# Side-chain replacements in a minibinder against a DUF6884 protein

The target is a DUF6884 domain-containing protein, or possibly one domain of it. Its binding site combines an acidic loop, a tryptophan, the end of a helix and neighboring strands. All structures and binding effects here are computed, not measured.

Target sequence: MSNTTAAQLVIIPCASAKREGVHAAAELYTSANFANTLRNAQAIAADMDNAKVMILSAKYGLVDLDQELASYDTKMGDAHCITVEGLAAQLAEIAPEAIDMYLPGAYRRTLAAAVELLNDDEDNEWISMNDVYEAAPGIGYQRGVVGQLGREALAA

Starting binder: MRLLSAEEERKLLHRVQKQLSDEITSAYGKNRQSYFNKASRRILSGDASEADFEEVLESIEYFRSQGVESEDLDEFEEVARRRREEFLAELRR

The two are predicted to dock like this:
Amino acid sequence: MSNTTAAQLVIIPCASAKREGVHAAAELYTSANFANTLRNAQAIAADMDNAKVMILSAKYGLVDLDQELASYDTKMGDAHCITVEGLAAQLAEIAPEAIDMYLPGAYRRTLAAAVELLNDDEDNEWISMNDVYEAAPGIGYQRGVVGQLGREALAA
Amino acid sequence: MRLLSAEEERKLLHRVQKQLSDEITSAYGKNRQSYFNKASRRILSGDASEADFEEVLESIEYFRSQGVESEDLDEFEEVARRRREEFLAELRR
């Protein structure tokens, strides 16, 4: 039974194109952009001390790469999407020290709100967050950023 | 001036981290806070290197230069310095 919790999380977003049925989260999403982002995120996490990659699913919240998920069509903002409070509960259980988020728009805002909810309570350990895409205006630039960081991680 | 329990030290650090998050807005300052947070956690857990103590103490000077001032920040610096003395004493054994 492994209880080793990664102190660092590298968080990437889910994607709309999905396989049908039940699959490990890393294999559920079929887009080339997702595959590229995942590959680079894994390289980045491997270069960090005690880190892992997690996917932010609009439906399931934070999921491990090997977590089996049923396919879904839920989008951020839908009535059945993960709530800020639900995501905060997941974060409290994971208890990371730091989060590097590679997230667009609504995904970024939702995760940041969840982190802030936990950090407002002095009884919780502080969670540091870094919005890697802070200065990235669009998907093409974001792909450039995550790709460069992945290559730098592999060269280290 | 009183000794704090481990839990009191953790809550003190949390209050400092929240103050920094609220008051430091520049990209450089946020980067300094990230390193400060990591090093501070190692200090309180007993896993710190000498570089971690240097990072925390230098960062506190930086934050003060940016206008961050509070009794919590002062008290946390005192905790860090006390733990540094403990670290140095262990090296001599």

The binder meets the target through its first two helices. Each variant is compared with the parent sequence, the best design up to that point. Replacements are always in the binder, and the residues they contact belong to the target.

## Gln17 to Phe, Lys30 to Asn

Gln17 rests against the target's Trp126, and Lys30 grazes Glu134. This variant is predicted to bind more weakly. Phe17 still meets Trp126 and Asn30 brushes Met129 and Glu134, but the binder shifts. Its Asn37 gains backbone hydrogen bonds while its Arg10 loses those to the acidic loop, possibly a poor trade.

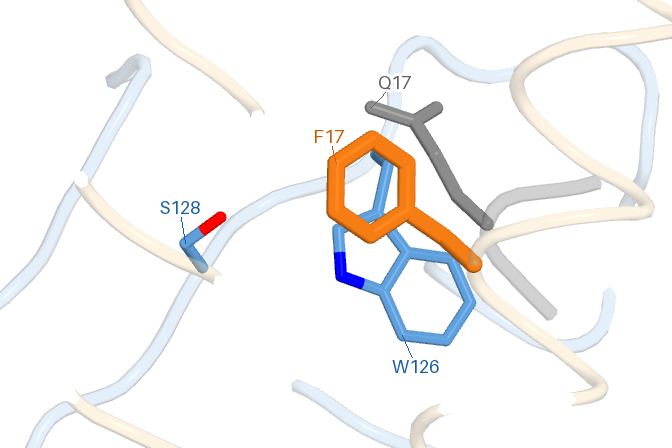
Gln17 to Phe near Trp126 and Ser128, with the old side chain gray, the new one orange and target residues blue. Dashes in these pictures mark polar contacts in a single prediction; the description keeps to bonds found in a majority of the models.

## Lys11 to Arg, Gln17 to Phe, Asp22 to Arg, Glu90 to Ala

Lys11 touches Glu122 and forms a salt bridge with Asp123, Gln17 touches Trp126, and the other two lack steady contacts. A weaker binder is expected. Arg11 pairs with both acids, but the binder loses Arg10's bond to the Asp123 backbone and Arg41's salt bridge to Glu125. Phe17 appears in both setbacks, making it a suspect, though it is never tested alone.

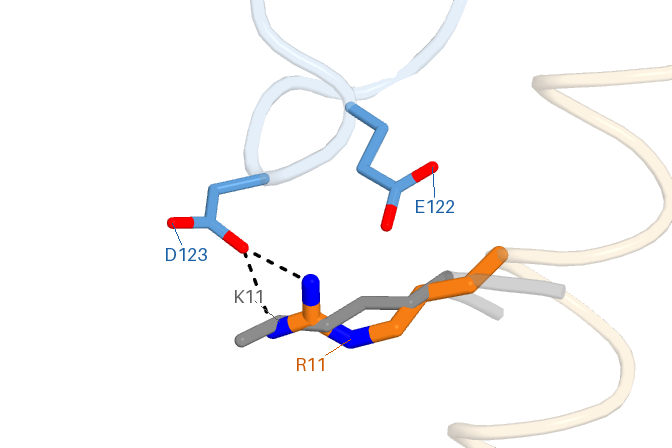
Lys11 to Arg beside the target's Glu122 and Asp123.

## Lys11 to Gln, Arg15 to Asn, Lys30 to Glu, Arg41 to Phe

Lys11 pairs with Asp123, Arg15 with Glu122, and Arg41 with Glu97 and Glu125, while Lys30 lies near Glu134. Predicted binding is far weaker, with no reliable placement on the target. Stripping so much positive charge from a face that meets acids is the likely cause.

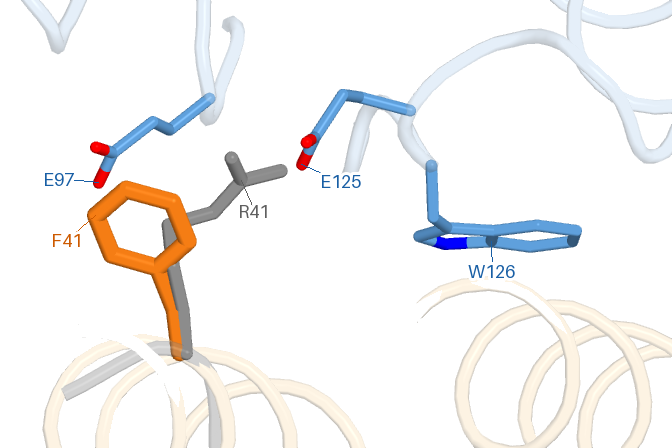
Arg41 to Phe, overlaid on the parent's pose, with target Glu97, Glu125 and Trp126.

## Lys11 to Glu, Lys30 to Arg, Gln33 to Asn

Lys11 holds the Asp123 salt bridge, whereas Lys30 and Gln33 only skim Glu134 and Trp126. The variant is expected to be a much weaker binder, and its position is uncertain. The other replacements are conservative, so repulsion between Glu11 and the acidic loop seems the likeliest explanation.

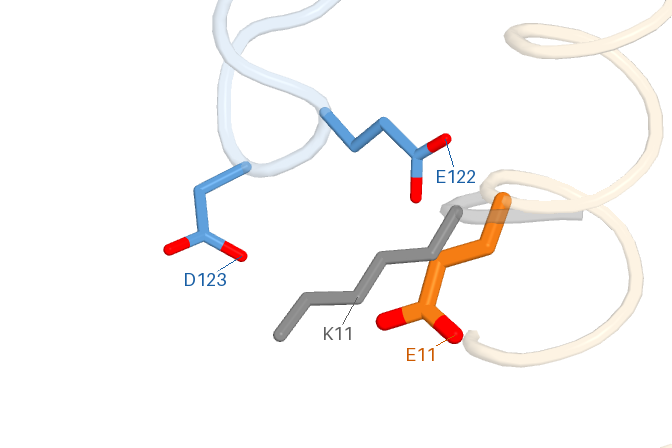
Lys11 to Glu with the target's Glu122 and Asp123.

## Lys18 to Ile, Ser21 to Ala, Gln33 to Ser, Arg41 to Tyr

Lys18 pairs with Asp120, Arg41 pairs with Glu97 and Glu125, and Lys18, Ser21 and Gln33 all reach Trp126. This combination is predicted to bind much more weakly. No convincing complex emerges, perhaps because neither isoleucine nor tyrosine can supply the lost salt bridges.

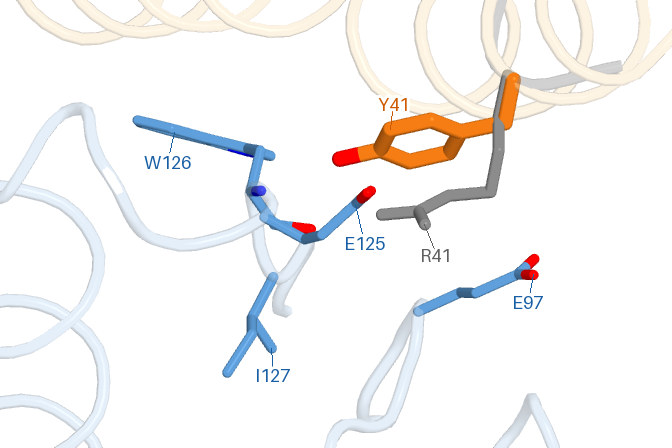
Arg41 to Tyr, superimposed on the parent's pose, with target Glu97, Glu125, Trp126 and Ile127.

## Lys18 to Arg, Ser59 to Gly

Lys18 lies against Trp126 while pairing with Asp120, and Ser59 has no steady contact. The variant is predicted to bind more tightly and becomes the parent sequence. Arg18 keeps both interactions and adds a salt bridge to Glu116. Its broad guanidinium group plausibly suits a spot between acids and an aromatic ring, although Gly59 may also contribute.

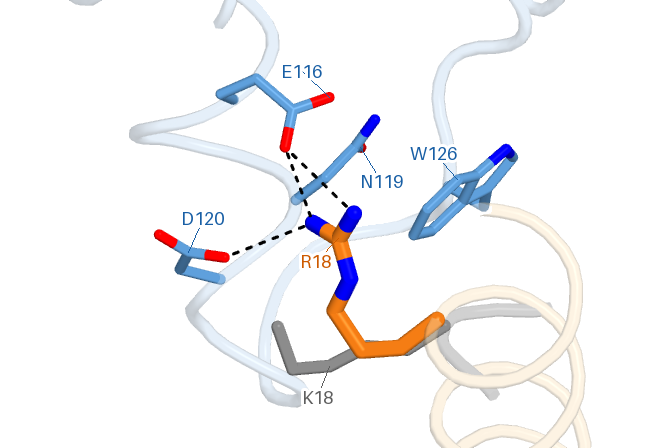
Lys18 to Arg among the target's Glu116, Asn119, Asp120 and Trp126.

## Arg15 to Leu, Gln17 to Met, Ser21 to Ala, Gln33 to Ser

Arg15 forms a salt bridge with Glu122, and the other three touch Trp126, Gln33 only lightly. Here a far weaker binder is expected. Met17 and Ala21 stay on Trp126 and Ser33 grazes Ser128. Leu15 touches Glu122 without balancing its charge, and the binder's Arg10 loses its backbone bonds. The loop's grip probably suffers, even though the binder's Arg18 now reaches Glu122.

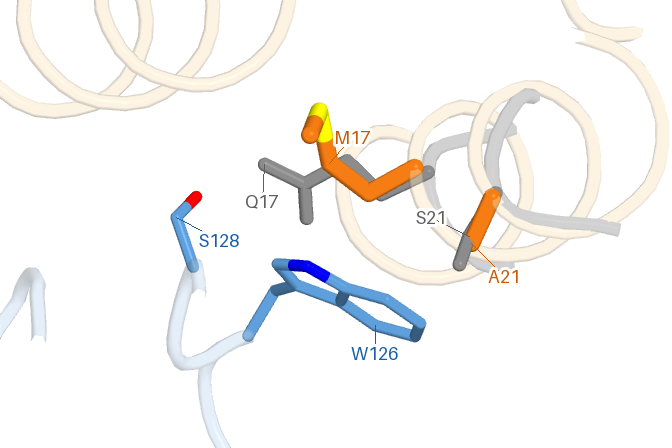
Gln17 to Met and Ser21 to Ala near target Trp126 and Ser128.

## Lys11 to His, His14 to Gln, Arg18 to Tyr, Lys38 to His

His14 hydrogen-bonds to the backbone of Asn119 and Asn124, Lys11 and Arg18 make their salt bridges, and Lys38 brushes Gln8. The variant is predicted to bind far more weakly and finds no dependable position. Histidine is mostly neutral, so positive charge disappears at 11, 18 and 38, likely compounding any lost fit at 14.

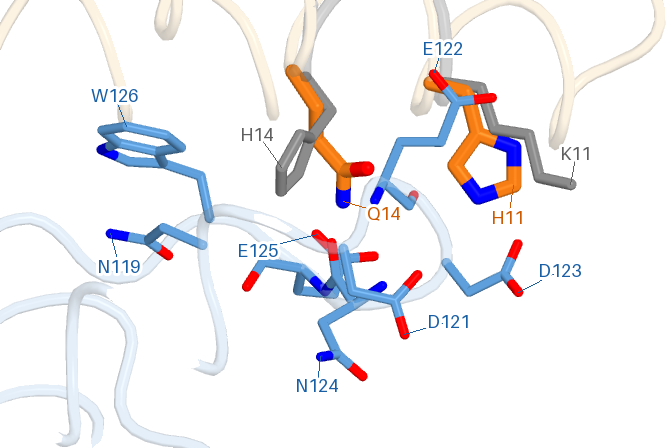
His14 to Gln and Lys11 to His, overlaid on the parent's pose, with target Asn119 and Asp121 through Trp126.

## Arg10 to Tyr, Lys11 to Val, His14 to Phe, Lys38 to Met

Arg10 and His14 bond to the target's backbone in and beside the loop, Lys11 pairs with Asp123, and Lys38 is marginal at Gln8. Much weaker binding is predicted, without a trustworthy pose. These largely hydrophobic replacements probably leave the loop's oxygens short of partners.

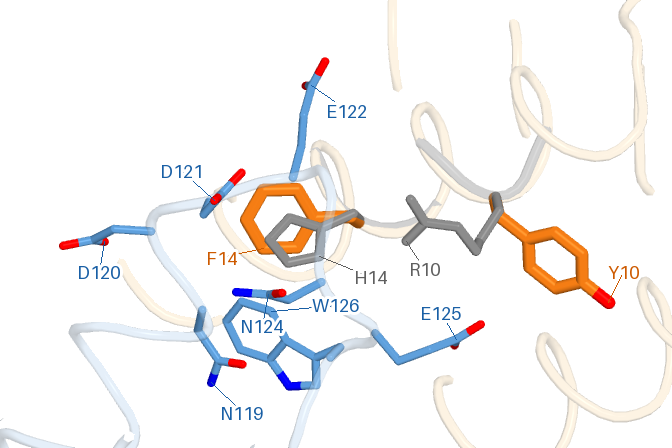
His14 to Phe and Arg10 to Tyr, placed on the parent's pose, with target Asn119 through Glu122 and Asn124 through Trp126.

## Arg18 to Leu, Lys38 to Tyr

Arg18 engages Glu116, Asp120 and Trp126, while Lys38 just reaches Gln8. The pair is expected to give a much weaker binder, and its placement is unresolved. Every variant with an uncharged residue at 18 fares this way, suggesting that the charge matters, though crowding by Tyr38 cannot be excluded.

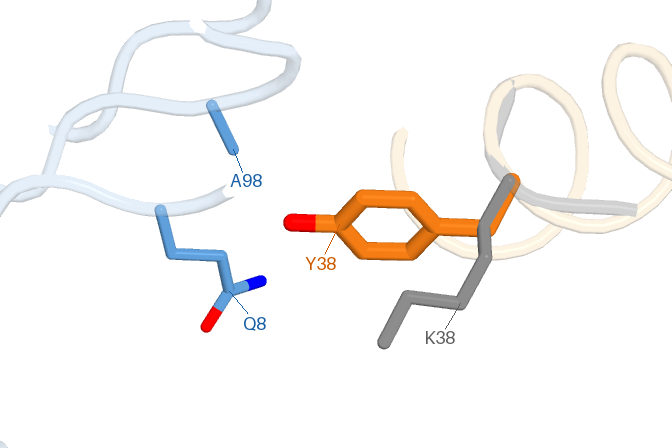
Lys38 to Tyr, overlaid on the parent's pose, beside target Gln8 and Ala98.

## Arg10 to Met, Lys11 to Arg, His14 to Leu, Lys30 to Glu

Arg10 and His14 supply backbone hydrogen bonds, Lys11 pairs with Asp123, and in this parent Lys30 pairs with Glu134. The variant is predicted to bind much more weakly, with no credible docked arrangement. Methionine and leucine side chains cannot donate hydrogen bonds, and Glu30 may repel Glu134. Keeping a positive charge at 11 does not compensate.

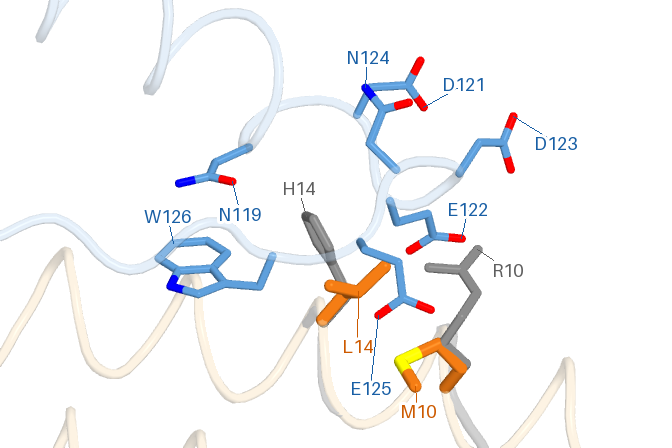
His14 to Leu and Arg10 to Met, superimposed on the parent's pose, with target Asn119 and Asp121 through Trp126.

## Ser21 to Tyr, Ser34 to Tyr, Arg41 to Asn

Ser21 touches Trp126, Ser34 has no steady partner, and Arg41 pairs with Glu97 and Glu125. This variant is expected to be a stronger binder, and it becomes the parent sequence.

Tyr21 hydrogen-bonds to Glu116 and lies against Trp126 and Met129. Tyr34 covers Ala98, Ser128, Met129 and Asn130 and hydrogen-bonds to Gln8 and Asp100. Both rings seem to fill space that serine leaves empty. Asn41 merely touches Glu97, and the binder's Arg18 gives up Glu116, so those salt bridges appear dispensable in this setting.

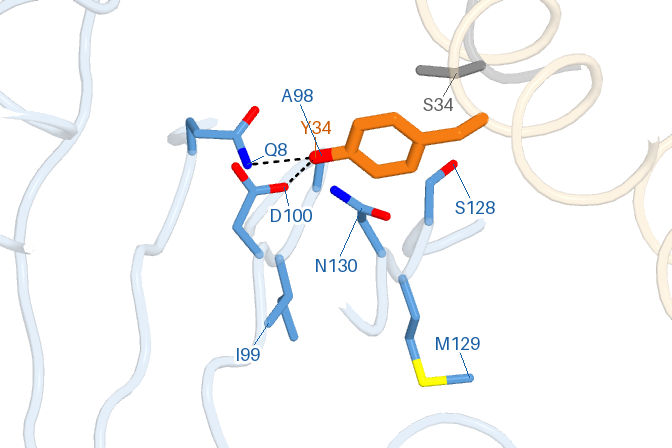
Ser34 to Tyr with target Gln8, Ala98 through Asp100, and Ser128 through Asn130.

## Gln17 to Met, Asp22 to Glu

Gln17 sits against Trp126, and Asp22 has no lasting contact. Binding is predicted to be weaker. Met17 touches the same tryptophan and Glu22 finds no steady partner, so the contacts do not explain the decline.

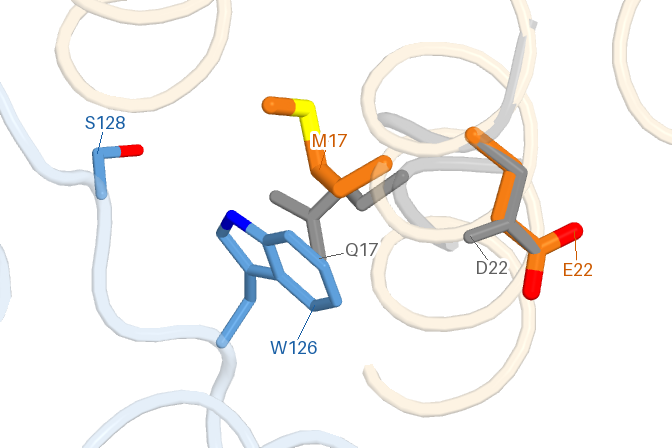
Gln17 to Met and Asp22 to Glu, shown with target Trp126 and Ser128.

## Gln17 to Met, Gln33 to Ser, Lys38 to Leu, Ser45 to Ala

Gln17 and, faintly, Gln33 touch Trp126, Lys38 now hydrogen-bonds to Gln8, and Ser45 has no steady contact. Together the replacements are predicted to bind more tightly, giving a new parent sequence.

Met17 stays on Trp126, Ser33 skims Ser128, and Leu38 nestles against Gln8 and Glu97. The binder's Asn37 gains bonds to the Glu97 and Trp126 backbone, while its Tyr21 loses some packing. Helix 2 may sit more snugly, but no single replacement can be credited, and Met17 and Ser33 also occur in variants that fare worse.

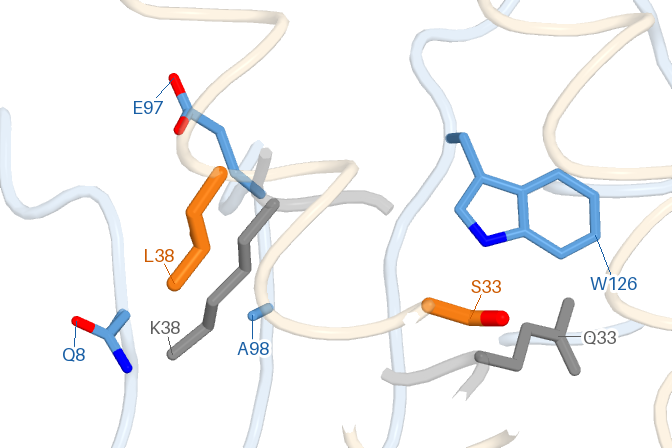
Lys38 to Leu and Gln33 to Ser near target Gln8, Glu97, Ala98 and Trp126.

## Tyr34 to Phe, Asn37 to Arg

Tyr34 hydrogen-bonds to Gln8 and Asp100, and Asn37 bonds to Ser128 and the backbone of Glu97 and Trp126. The result is expected to be a far weaker binder. Phe34 keeps the ring's packing but lacks the hydroxyl and its bonds. Arg37 retains the Trp126 bond and pairs with Glu125, but loses the Glu97 and Ser128 bonds. The added salt bridge apparently cannot make up for this polar network.

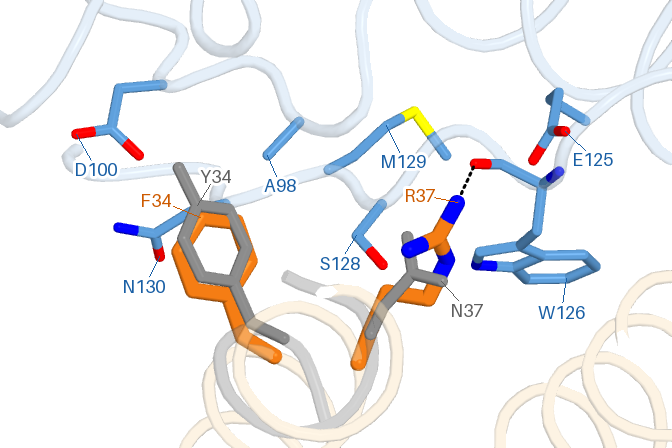
Tyr34 to Phe and Asn37 to Arg with target Ala98, Asp100, Glu125, Trp126 and Ser128 through Asn130.

## The final design and what the target wants

The best design carries Met17, Arg18, Tyr21, Ser33, Tyr34, Leu38, Asn41, Ala45 and Gly59. It is predicted to bind far more tightly than the start, with a confidently modelled interface.

Final binder: MRLLSAEEERKLLHRVMRQLYDEITSAYGKNRSYYFNLASNRILAGDASEADFEEVLEGIEYFRSQGVESEDLDEFEEVARRRREEFLAELRR

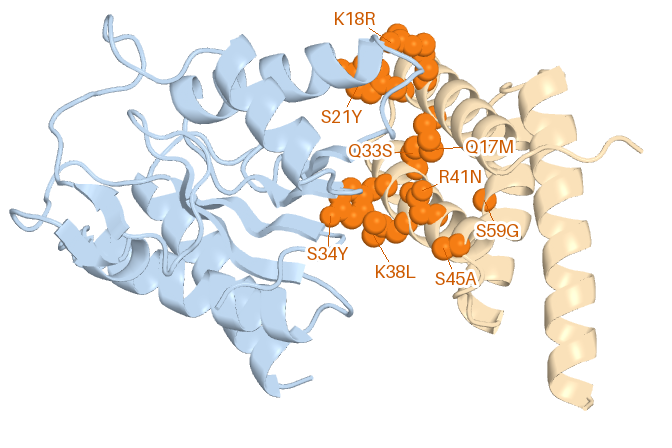
The final complex, with the target pale blue, the binder pale orange and side chains that differ from the start as orange spheres.

On the binder's first helix, the predictions favor positive side chains at 11, 15 and 18, facing the target's Asp123, Glu122 and Asp120, and histidine at 14 for backbone hydrogen bonds. Arg10 looks worth keeping, although it ends up only touching the target's Glu125. Binder positions 14, 17, 18 and 21 surround the target's Trp126, with Tyr21 also bonding to Glu116.

On the second helix, they favor shape and hydrogen bonding over charge: tyrosine at 34 across the target's strands, asparagine at 37, and leucine and asparagine at 38 and 41 beside the target's Glu97.

They disfavor acidic or hydrophobic replacements for the basic residues facing the loop, and losing the hydrogen bonds at 14, 34 and 37. Aromatic rings at 17, 38 and 41 also accompany weaker predicted binding, though always alongside other replacements.